# Fitting a Minibinder to Ribonuclease Y

How do you cover a patch of oily side chains without stranding the charged and polar groups around it? Burying hydrocarbon is generally favorable, but a polar group that loses its water needs another partner. That is the problem at this largely helical site on the HD domain of Ribonuclease Y from Borrelia garinii subsp. bavariensis.

The target sequence: VLSHSKETAIIGEILAKEMKLDPIVVKRACLLHDIGKGMESISENSEGHAITGAELAQSCGESEIVVNAIAAHHNEVKPESLEAIVVQIADAISAS

The starting minibinder, 82 residues long: MKEREDVVLKVKIEYVKDEDGDEYIKVTVIVESDDGGPVVVPIFESPATLDSRIELARELAKFLRSIASRYDIRSLAAELIQ

Here is the predicted structure of the unmutated complex.
Amino acid sequence: VLSHSKETAIIGEILAKEMKLDPIVVKRACLLHDIGKGMESISENSEGHAITGAELAQSCGESEIVVNAIAAHHNEVKPESLEAIVVQIADAISAS
Amino acid sequence: MKEREDVVLKVKIEYVKDEDGDEYIKVTVIVESDDGGPVVVPIFESPATLDSRIELARELAKFLRSIASRYDIRSLAAELIQ
């Protein structure tokens, strides 16, 4: 059973490697991009899962690039790296 | 004097079903310059299977790298269309 996050990570890693970006950063952001969905039942703020997940990743010590990629994957926050854009593309390609 | 033109790239991704109910993915890249209207560039299509989407991702990445070598990309955005 392949989860969406695992599929996104596979696709993102391929894109990152071909574009000569950091595939570790992209793969990590792809795997983590939806962690905020698990927090939605706890959070009272009504923020989207992209923003909530980015806050969780930041609190856990993820790099600034990974945090921005998670926050930006629904275009609510401006992507600040090509890695963040690749995460968006991989997410869209893997969407079901 | 610039050697390369500034462009904005937009990537549109659509999931489409054919007559047999098989799902396809269609990716359109749109290149926009400051003065011109959009120039529609290649459409990538493949079945929506994981293996085919991986191959589509490889081809898309090669195209984006080619564009980056010829143009200064001022911004890039992706949009899923359903």

All structures and binding outcomes here are computed, not measured. In each round a script chooses substitutions and applies them to the reference, the best design so far. They carry forward only when the variant becomes the new reference. Residues belong to the binder unless marked as the target's.

## The binder's helix and strands

Round 1. Would I25->V + K62->R + A68->M + A78->V make this binder worse or better?

Prediction: Better, and this becomes the reference. On the helix, R62 turns a glancing contact with target E18 into a salt bridge, and M68 reaches target M19 and L82, where alanine has no steady contact. In the fourth strand, V78 keeps alanine's backbone hydrogen bond to target N75 and its packing against target Q88 and I89. V25, in the second strand, lets go of target I93. The new helix contacts plausibly outweigh that loss, though no substitution is tested alone.

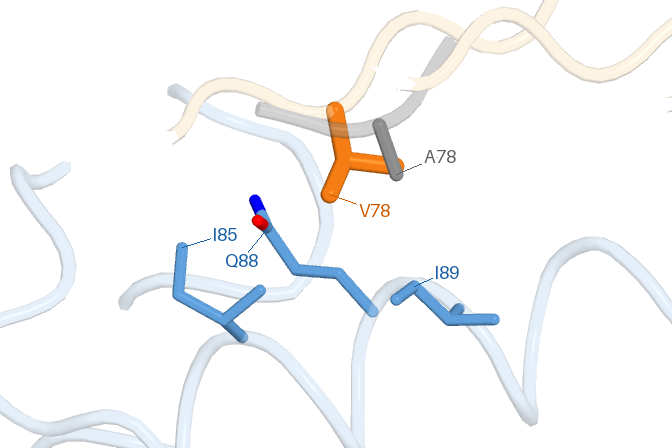
A78->V near target I85, Q88 and I89, with the old side chain gray, the new one orange and target residues blue. These views use one predicted model apiece and draw its polar contacts as dashes; some don't hold up in repeat predictions, and the text doesn't count them.

Round 2. What is your verdict on Y15->I + L76->P: a help, a hindrance, or neither?

Prediction: A hindrance. In the first strand, Y15 hydrogen-bonds to the backbone of target A92, I93 and S94, which an isoleucine side chain cannot do. P76 shifts from target I85 to target L82, and nearby V78 loses its bond to target N75, suggesting that proline disturbs the fourth strand.

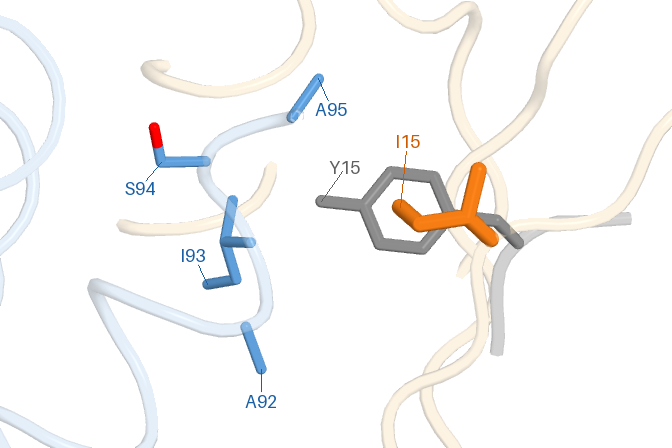
Y15->I beside target A92, I93, S94 and A95.

## Along the helix face

Round 3. If we introduce L56->E + A61->V + L64->E + R65->L, should we expect improvement?

Prediction: No, expect a large decline, with no reliable placement on the target. In the reference, A61, L64 and R65 gather around target M19. Putting a carboxylate against that nonpolar side chain, or crowding position 61, may be costly.

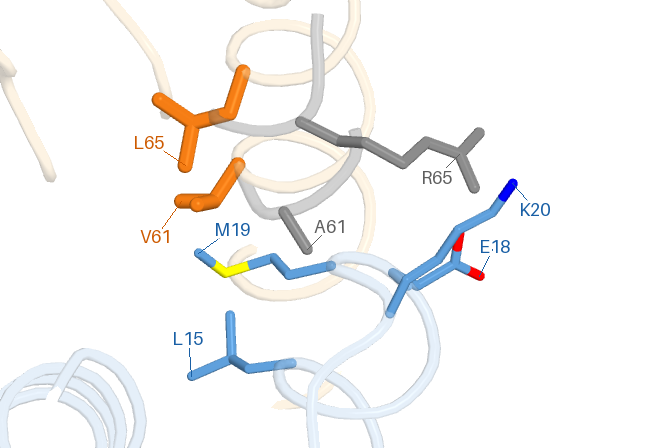
R65->L + A61->V, laid onto the reference pose, near target L15, E18, M19 and K20.

Round 4. Would L50->F + I54->L leave binding better or worse?

Prediction: Neither, so the reference stays. Early in the helix, F50 adds target I10 and I11 to leucine's contact with target E7, while L54 trades target I10 for target I11. Touching more residues does not necessarily improve a design.

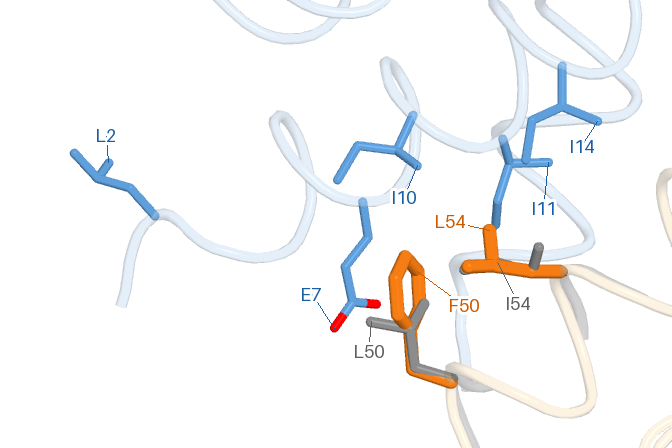
L50->F + I54->L near target E7, I10, I11 and I14.

Round 5. Is I13->M + R53->Y + L64->K + R65->D a help, a hindrance, or neither?

Prediction: A large hindrance, leaving the binding arrangement uncertain. R53, on the helix, forms a salt bridge with target E7 and a hydrogen bond to the backbone of target I93. Tyrosine cannot supply that charge, and lysine at 64 puts a charge where leucine meets target M19. Either could contribute.

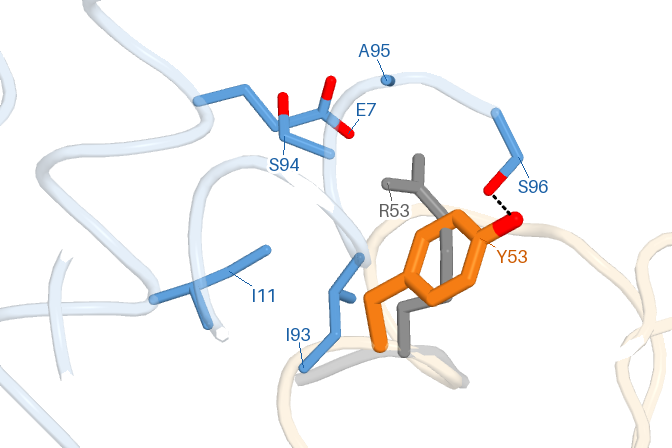
R53->Y near target E7, I11 and I93.

Round 6. Should we expect R53->P + L56->Y + A57->V + R58->N to improve the binder?

Prediction: No, expect a steep decline, and no dependable structure of the complex. The replaced arginines pair with target E7 and E18, and A57 sits against target L15. Besides those lost charges, proline lacks the backbone NH that a helix uses, so the fold itself may suffer.

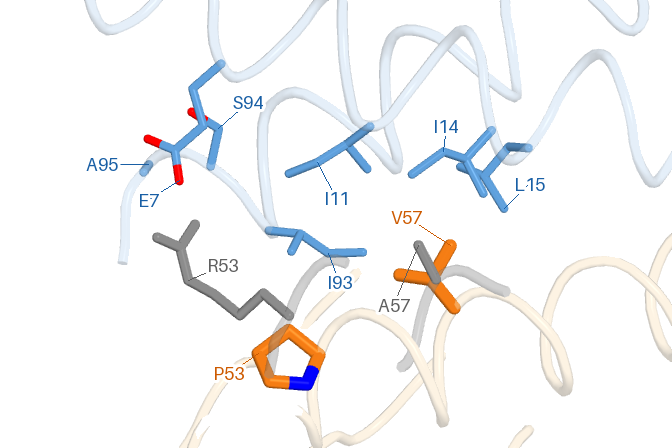
A57->V + R53->P near target E7, I14, L15 and I93.

Round 7. Hypothetically, is the binder better or worse with R53->L + R58->W + M68->W + L80->Y?

Prediction: Far worse, with no clear position on the target. The same salt bridges are given up, and bulky rings replace M68, against target M19 and L82, and L80, against target A92. Lost charge pairing and crowding are both plausible causes.

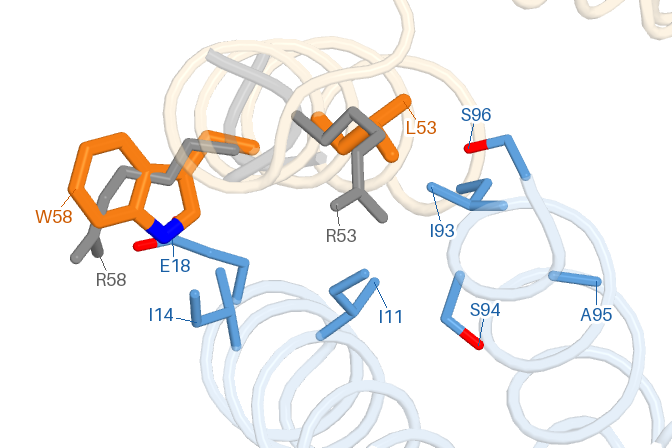
R53->L + R58->W near target I11, I14, E18 and I93.

## The sheet and the middle of the helix

Round 8. How would you judge K10->E + L76->M: help, hindrance, or neither?

Prediction: A help, and both substitutions enter the reference. M76 rests against target I85 just as leucine does, and position 10, in the first strand, has no steady target contact before or after. Y15 gains a contact with target S96, but the contacts do not clearly explain the improvement.

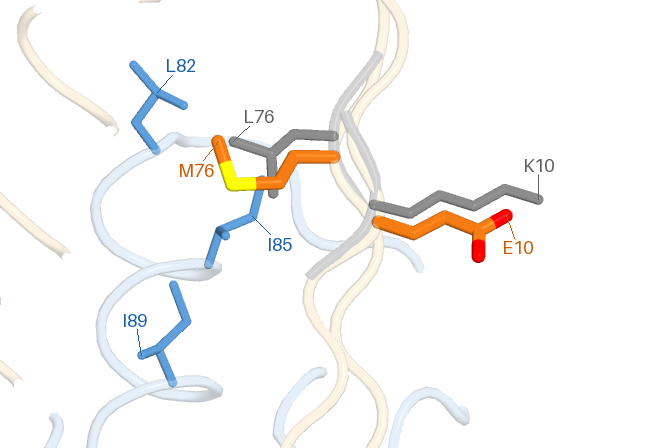
L76->M + K10->E, shown with target L82, I85 and I89.

Round 9. If we make I54->Y + R58->Y + L60->D + M76->L, does the binder improve?

Prediction: No, expect a large decline; the new contacts cannot be trusted. In the reference, I54 and R58 cover target I14, while L60 grazes target I89 and I93. The tyrosines may fit poorly, and aspartate probably pays to shed water in such nonpolar surroundings.

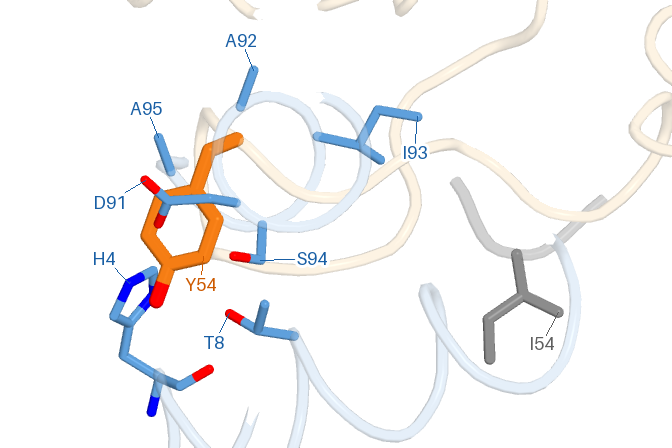
I54->Y, laid onto the reference pose, shown with target H4, T8, D91 and I93.

Round 10. Would V11->I + A57->T + A61->G + L80->H make binding worse or better?

Prediction: Better, and the reference takes all four. In the first strand, binder I11 reaches target I89, where valine has no steady contact. T57 extends alanine's contact with target L15 to target I11 and I14. G61 largely withdraws from target L15, E18 and M19, and H80 stays against target A92. Elsewhere, I13 and Y15 gain packing against target I93, although Y15 loses its hydrogen bond to target A92 and M68 leaves target L82. Small size changes may let the surfaces settle together, but the credit belongs to the set.

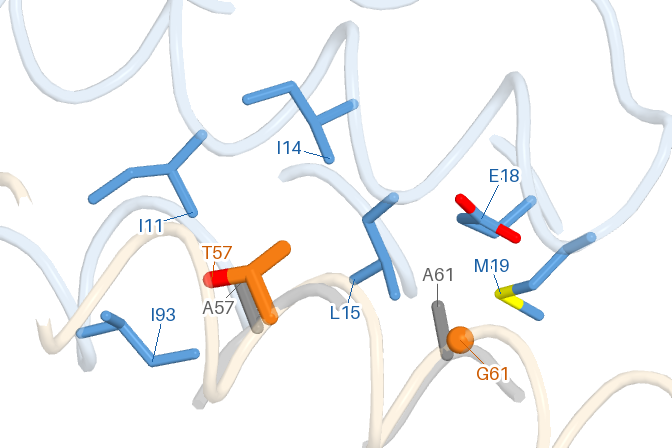
A57->T + A61->G near target I11, I14, L15, E18 and M19.

## The first strand and the helix's far end

Round 11. Your verdict on Y15->M + L60->M + G61->R + R65->Y: help, hindrance, or neither?

Prediction: A major hindrance, without a credible docked arrangement. Methionine cannot reproduce Y15's hydrogen bond to the backbone of target I93. Arginine may also be too large for the space glycine occupies beside target L15, E18 and M19.

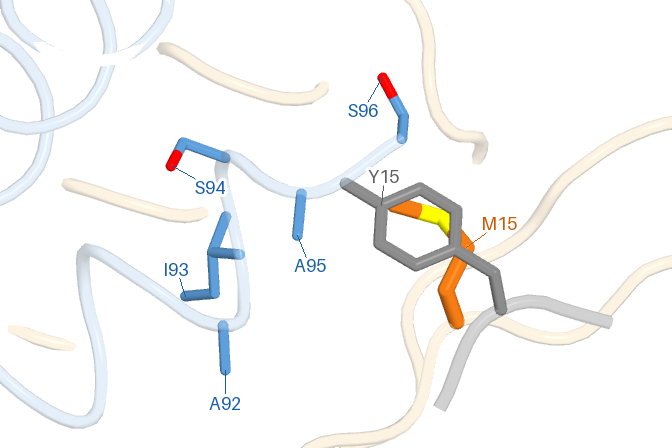
Y15->M, laid onto the reference pose, near target A92 through S96.

Round 12. With I13->V + M76->F, should we expect a better binder?

Prediction: No, expect a decline. The shorter V13 keeps target A92 and I93 but loses target I89. F76 keeps target I85 and adds target L82, yet M68 leaves target M19, and R65 approaches the like charge of target K20. The ring's added contact apparently does not repay these changes.

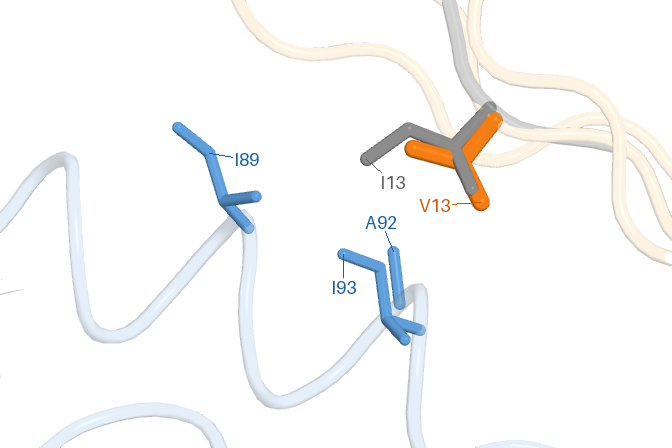
I13->V beside target I89, A92 and I93.

Round 13. Better or worse: Y15->F + L64->V + R65->I + H80->Q?

Prediction: Far worse, and where the binder sits is unresolved. Phenylalanine lacks the hydroxyl that Y15 offers the target backbone. L64 and R65, both against target M19, become beta-branched residues, which generally suit helices less well. We cannot separate these possible costs.

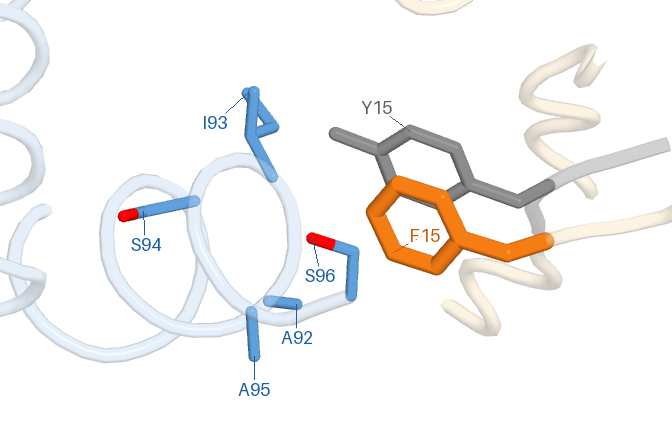
Y15->F near target A92, I93 and A95.

Round 14. Does I11->S + Y15->H + G61->N + L64->I help, hinder, or do neither?

Prediction: It hinders greatly, and no trustworthy pose emerges. Serine removes the hydrocarbon with which binder I11 meets target I89. Histidine can form hydrogen bonds but may lack tyrosine's reach, and asparagine adds polar bulk near target L15 and M19.

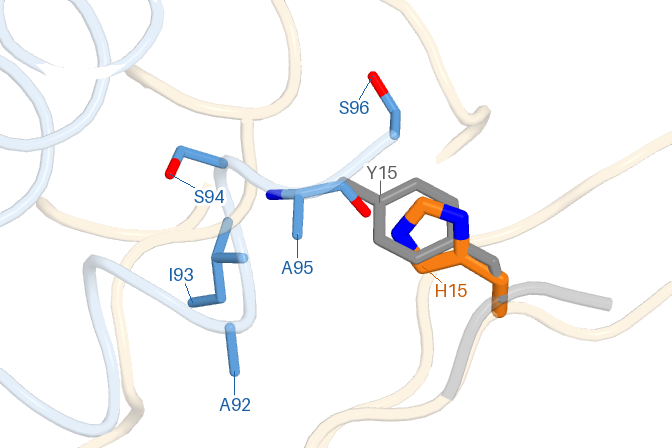
Y15->H, laid onto the reference pose, near target A92 through S96.

## Around target E7 and the target's C-terminal end

Round 15. If we introduce R53->L + L60->A, is improvement likely?

Prediction: No, expect a decline. L53 still touches target I93 but loses arginine's hydrogen bond there and its salt bridge with target E7. A60 gives up leucine's faint contacts, and Y15 also parts from target I93. Nonpolar contact seems a poor replacement for this polar network.

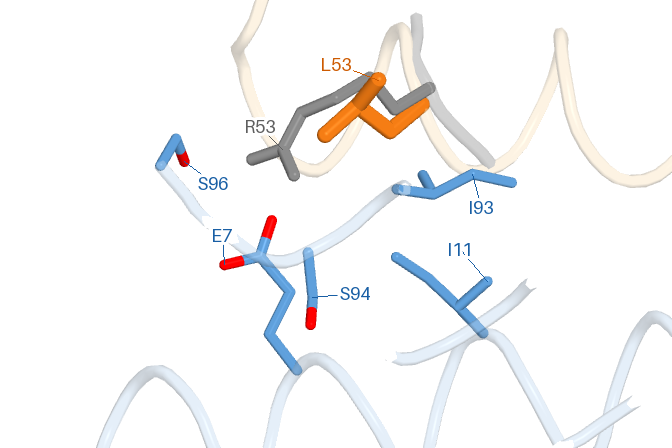
R53->L near target E7, I11 and I93.

Round 16. Would Y15->L + T57->A + E59->R + R65->L make the binder better or worse?

Prediction: Worse. L15 touches target S96 instead of bonding to target I93, and A57 loses target I11. Position 59 still has no steady contact, and L65 keeps arginine's packing against target M19 and K20. That points tentatively to positions 15 and 57, even though R53 gains hydrogen bonds to the backbone of target S94 and S96.

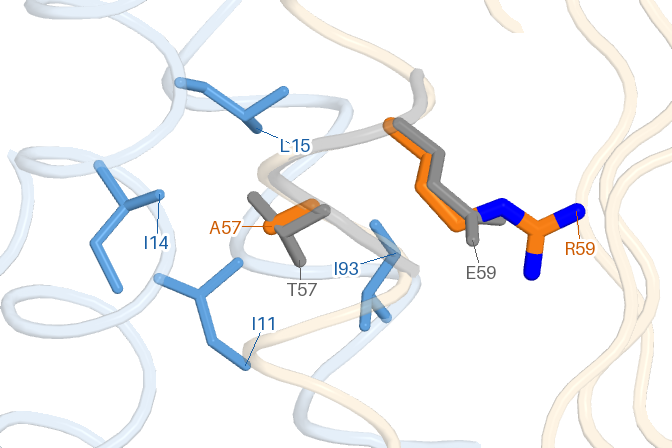
T57->A + E59->R, shown with target I11, I14, L15 and I93.

Round 17. What do you make of Y15->F + L50->F + R53->I + V78->L: help, hindrance, or neither?

Prediction: A large hindrance. Packing remains extensive: F15 and I53 touch target I93, F50 adds target I10, and L78 stays against target Q88 and I89. But the salt bridge with target E7 and the hydrogen bonds to target I93 and N75 disappear. Those directional interactions probably help hold the nonpolar surfaces in register.

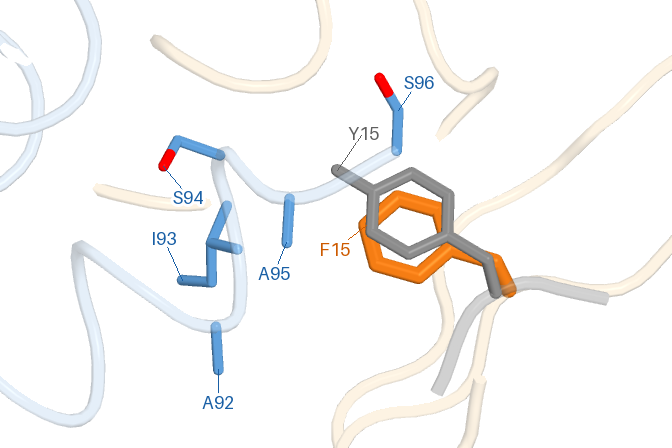
Y15->F beside target A92, I93, S94, A95 and S96.

Round 18. Should R53->Y + T57->L + R58->Q + H80->W bring an improvement?

Prediction: No, expect a sharp decline, with the binder's placement in doubt. Target E7 again loses its charged partner. Leucine may overfill T57's place among target I11, I14 and L15, as may tryptophan at H80's place beside target A92.

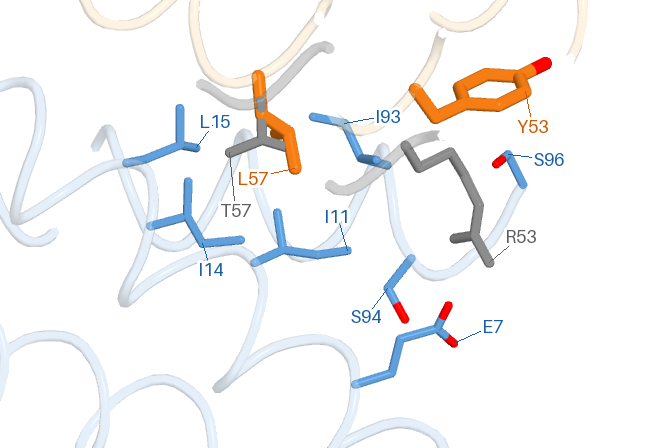
T57->L + R53->Y near target E7, I11, I14, L15 and I93.

Round 19. Hypothetically, would Y15->K + L56->N make binding worse or better?

Prediction: Worse. K15 touches target S96 but loses tyrosine's hydrogen bond and ring packing at target I93. N56 gives up a faint contact with that same residue, and R58 leaves target I14. A flexible hydrogen-bond donor appears not to replace a hydroxyl held on a rigid ring.

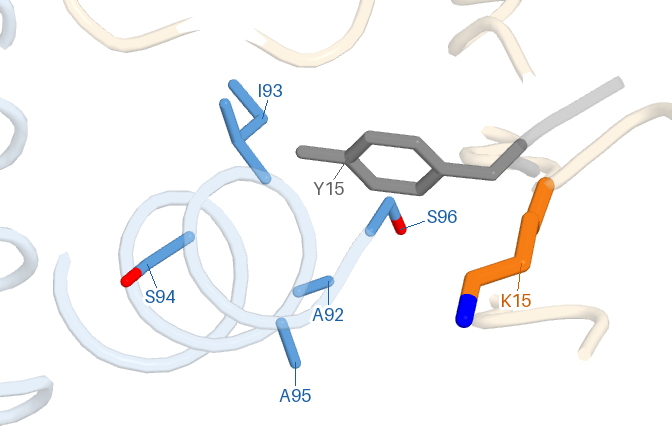
Y15->K near target I93, A95 and S96.

## The whole interface

The best design is the reference from round 10, which also carries the substitutions of rounds 1 and 8. It is predicted to bind far better than the starting design, and its interface is modelled with confidence.

Its sequence: MKEREDVVLEIKIEYVKDEDGDEYVKVTVIVESDDGGPVVVPIFESPATLDSRIELTRELGRFLRSIMSRYDIRSMAVEHIQ

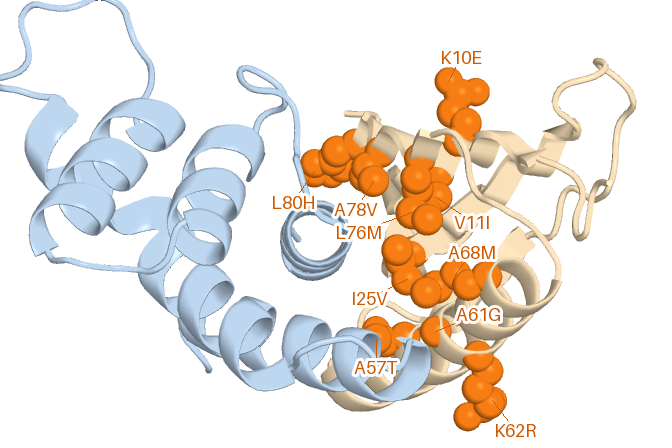
The final complex, with the target pale blue, the binder pale orange and side chains that differ from the start as orange spheres.

So what does this target want? The predictions favor a fitted, mostly nonpolar surface. On the binder's helix, I54, T57 and R58 cover the patch around target I14, while L64, R65 and M68 surround target M19. From the sheet, binder I11, I13, M76, V78 and H80 cover target I85, I89 and A92.

They also favor particular polar anchors: arginine at 53 for target E7 and the backbone of target I93, tyrosine at 15 for that same backbone, and a fourth strand that keeps the backbone of V78 bonded to target N75. Every variant replacing R53 or Y15 fares worse, though always with other substitutions present.

With that same caution, the predictions favor glycine or alanine at 61 and leucine at 64. They argue against new charges at 60 or 64, proline in the contacting helix or strand, and trading a polar anchor for more nonpolar contact.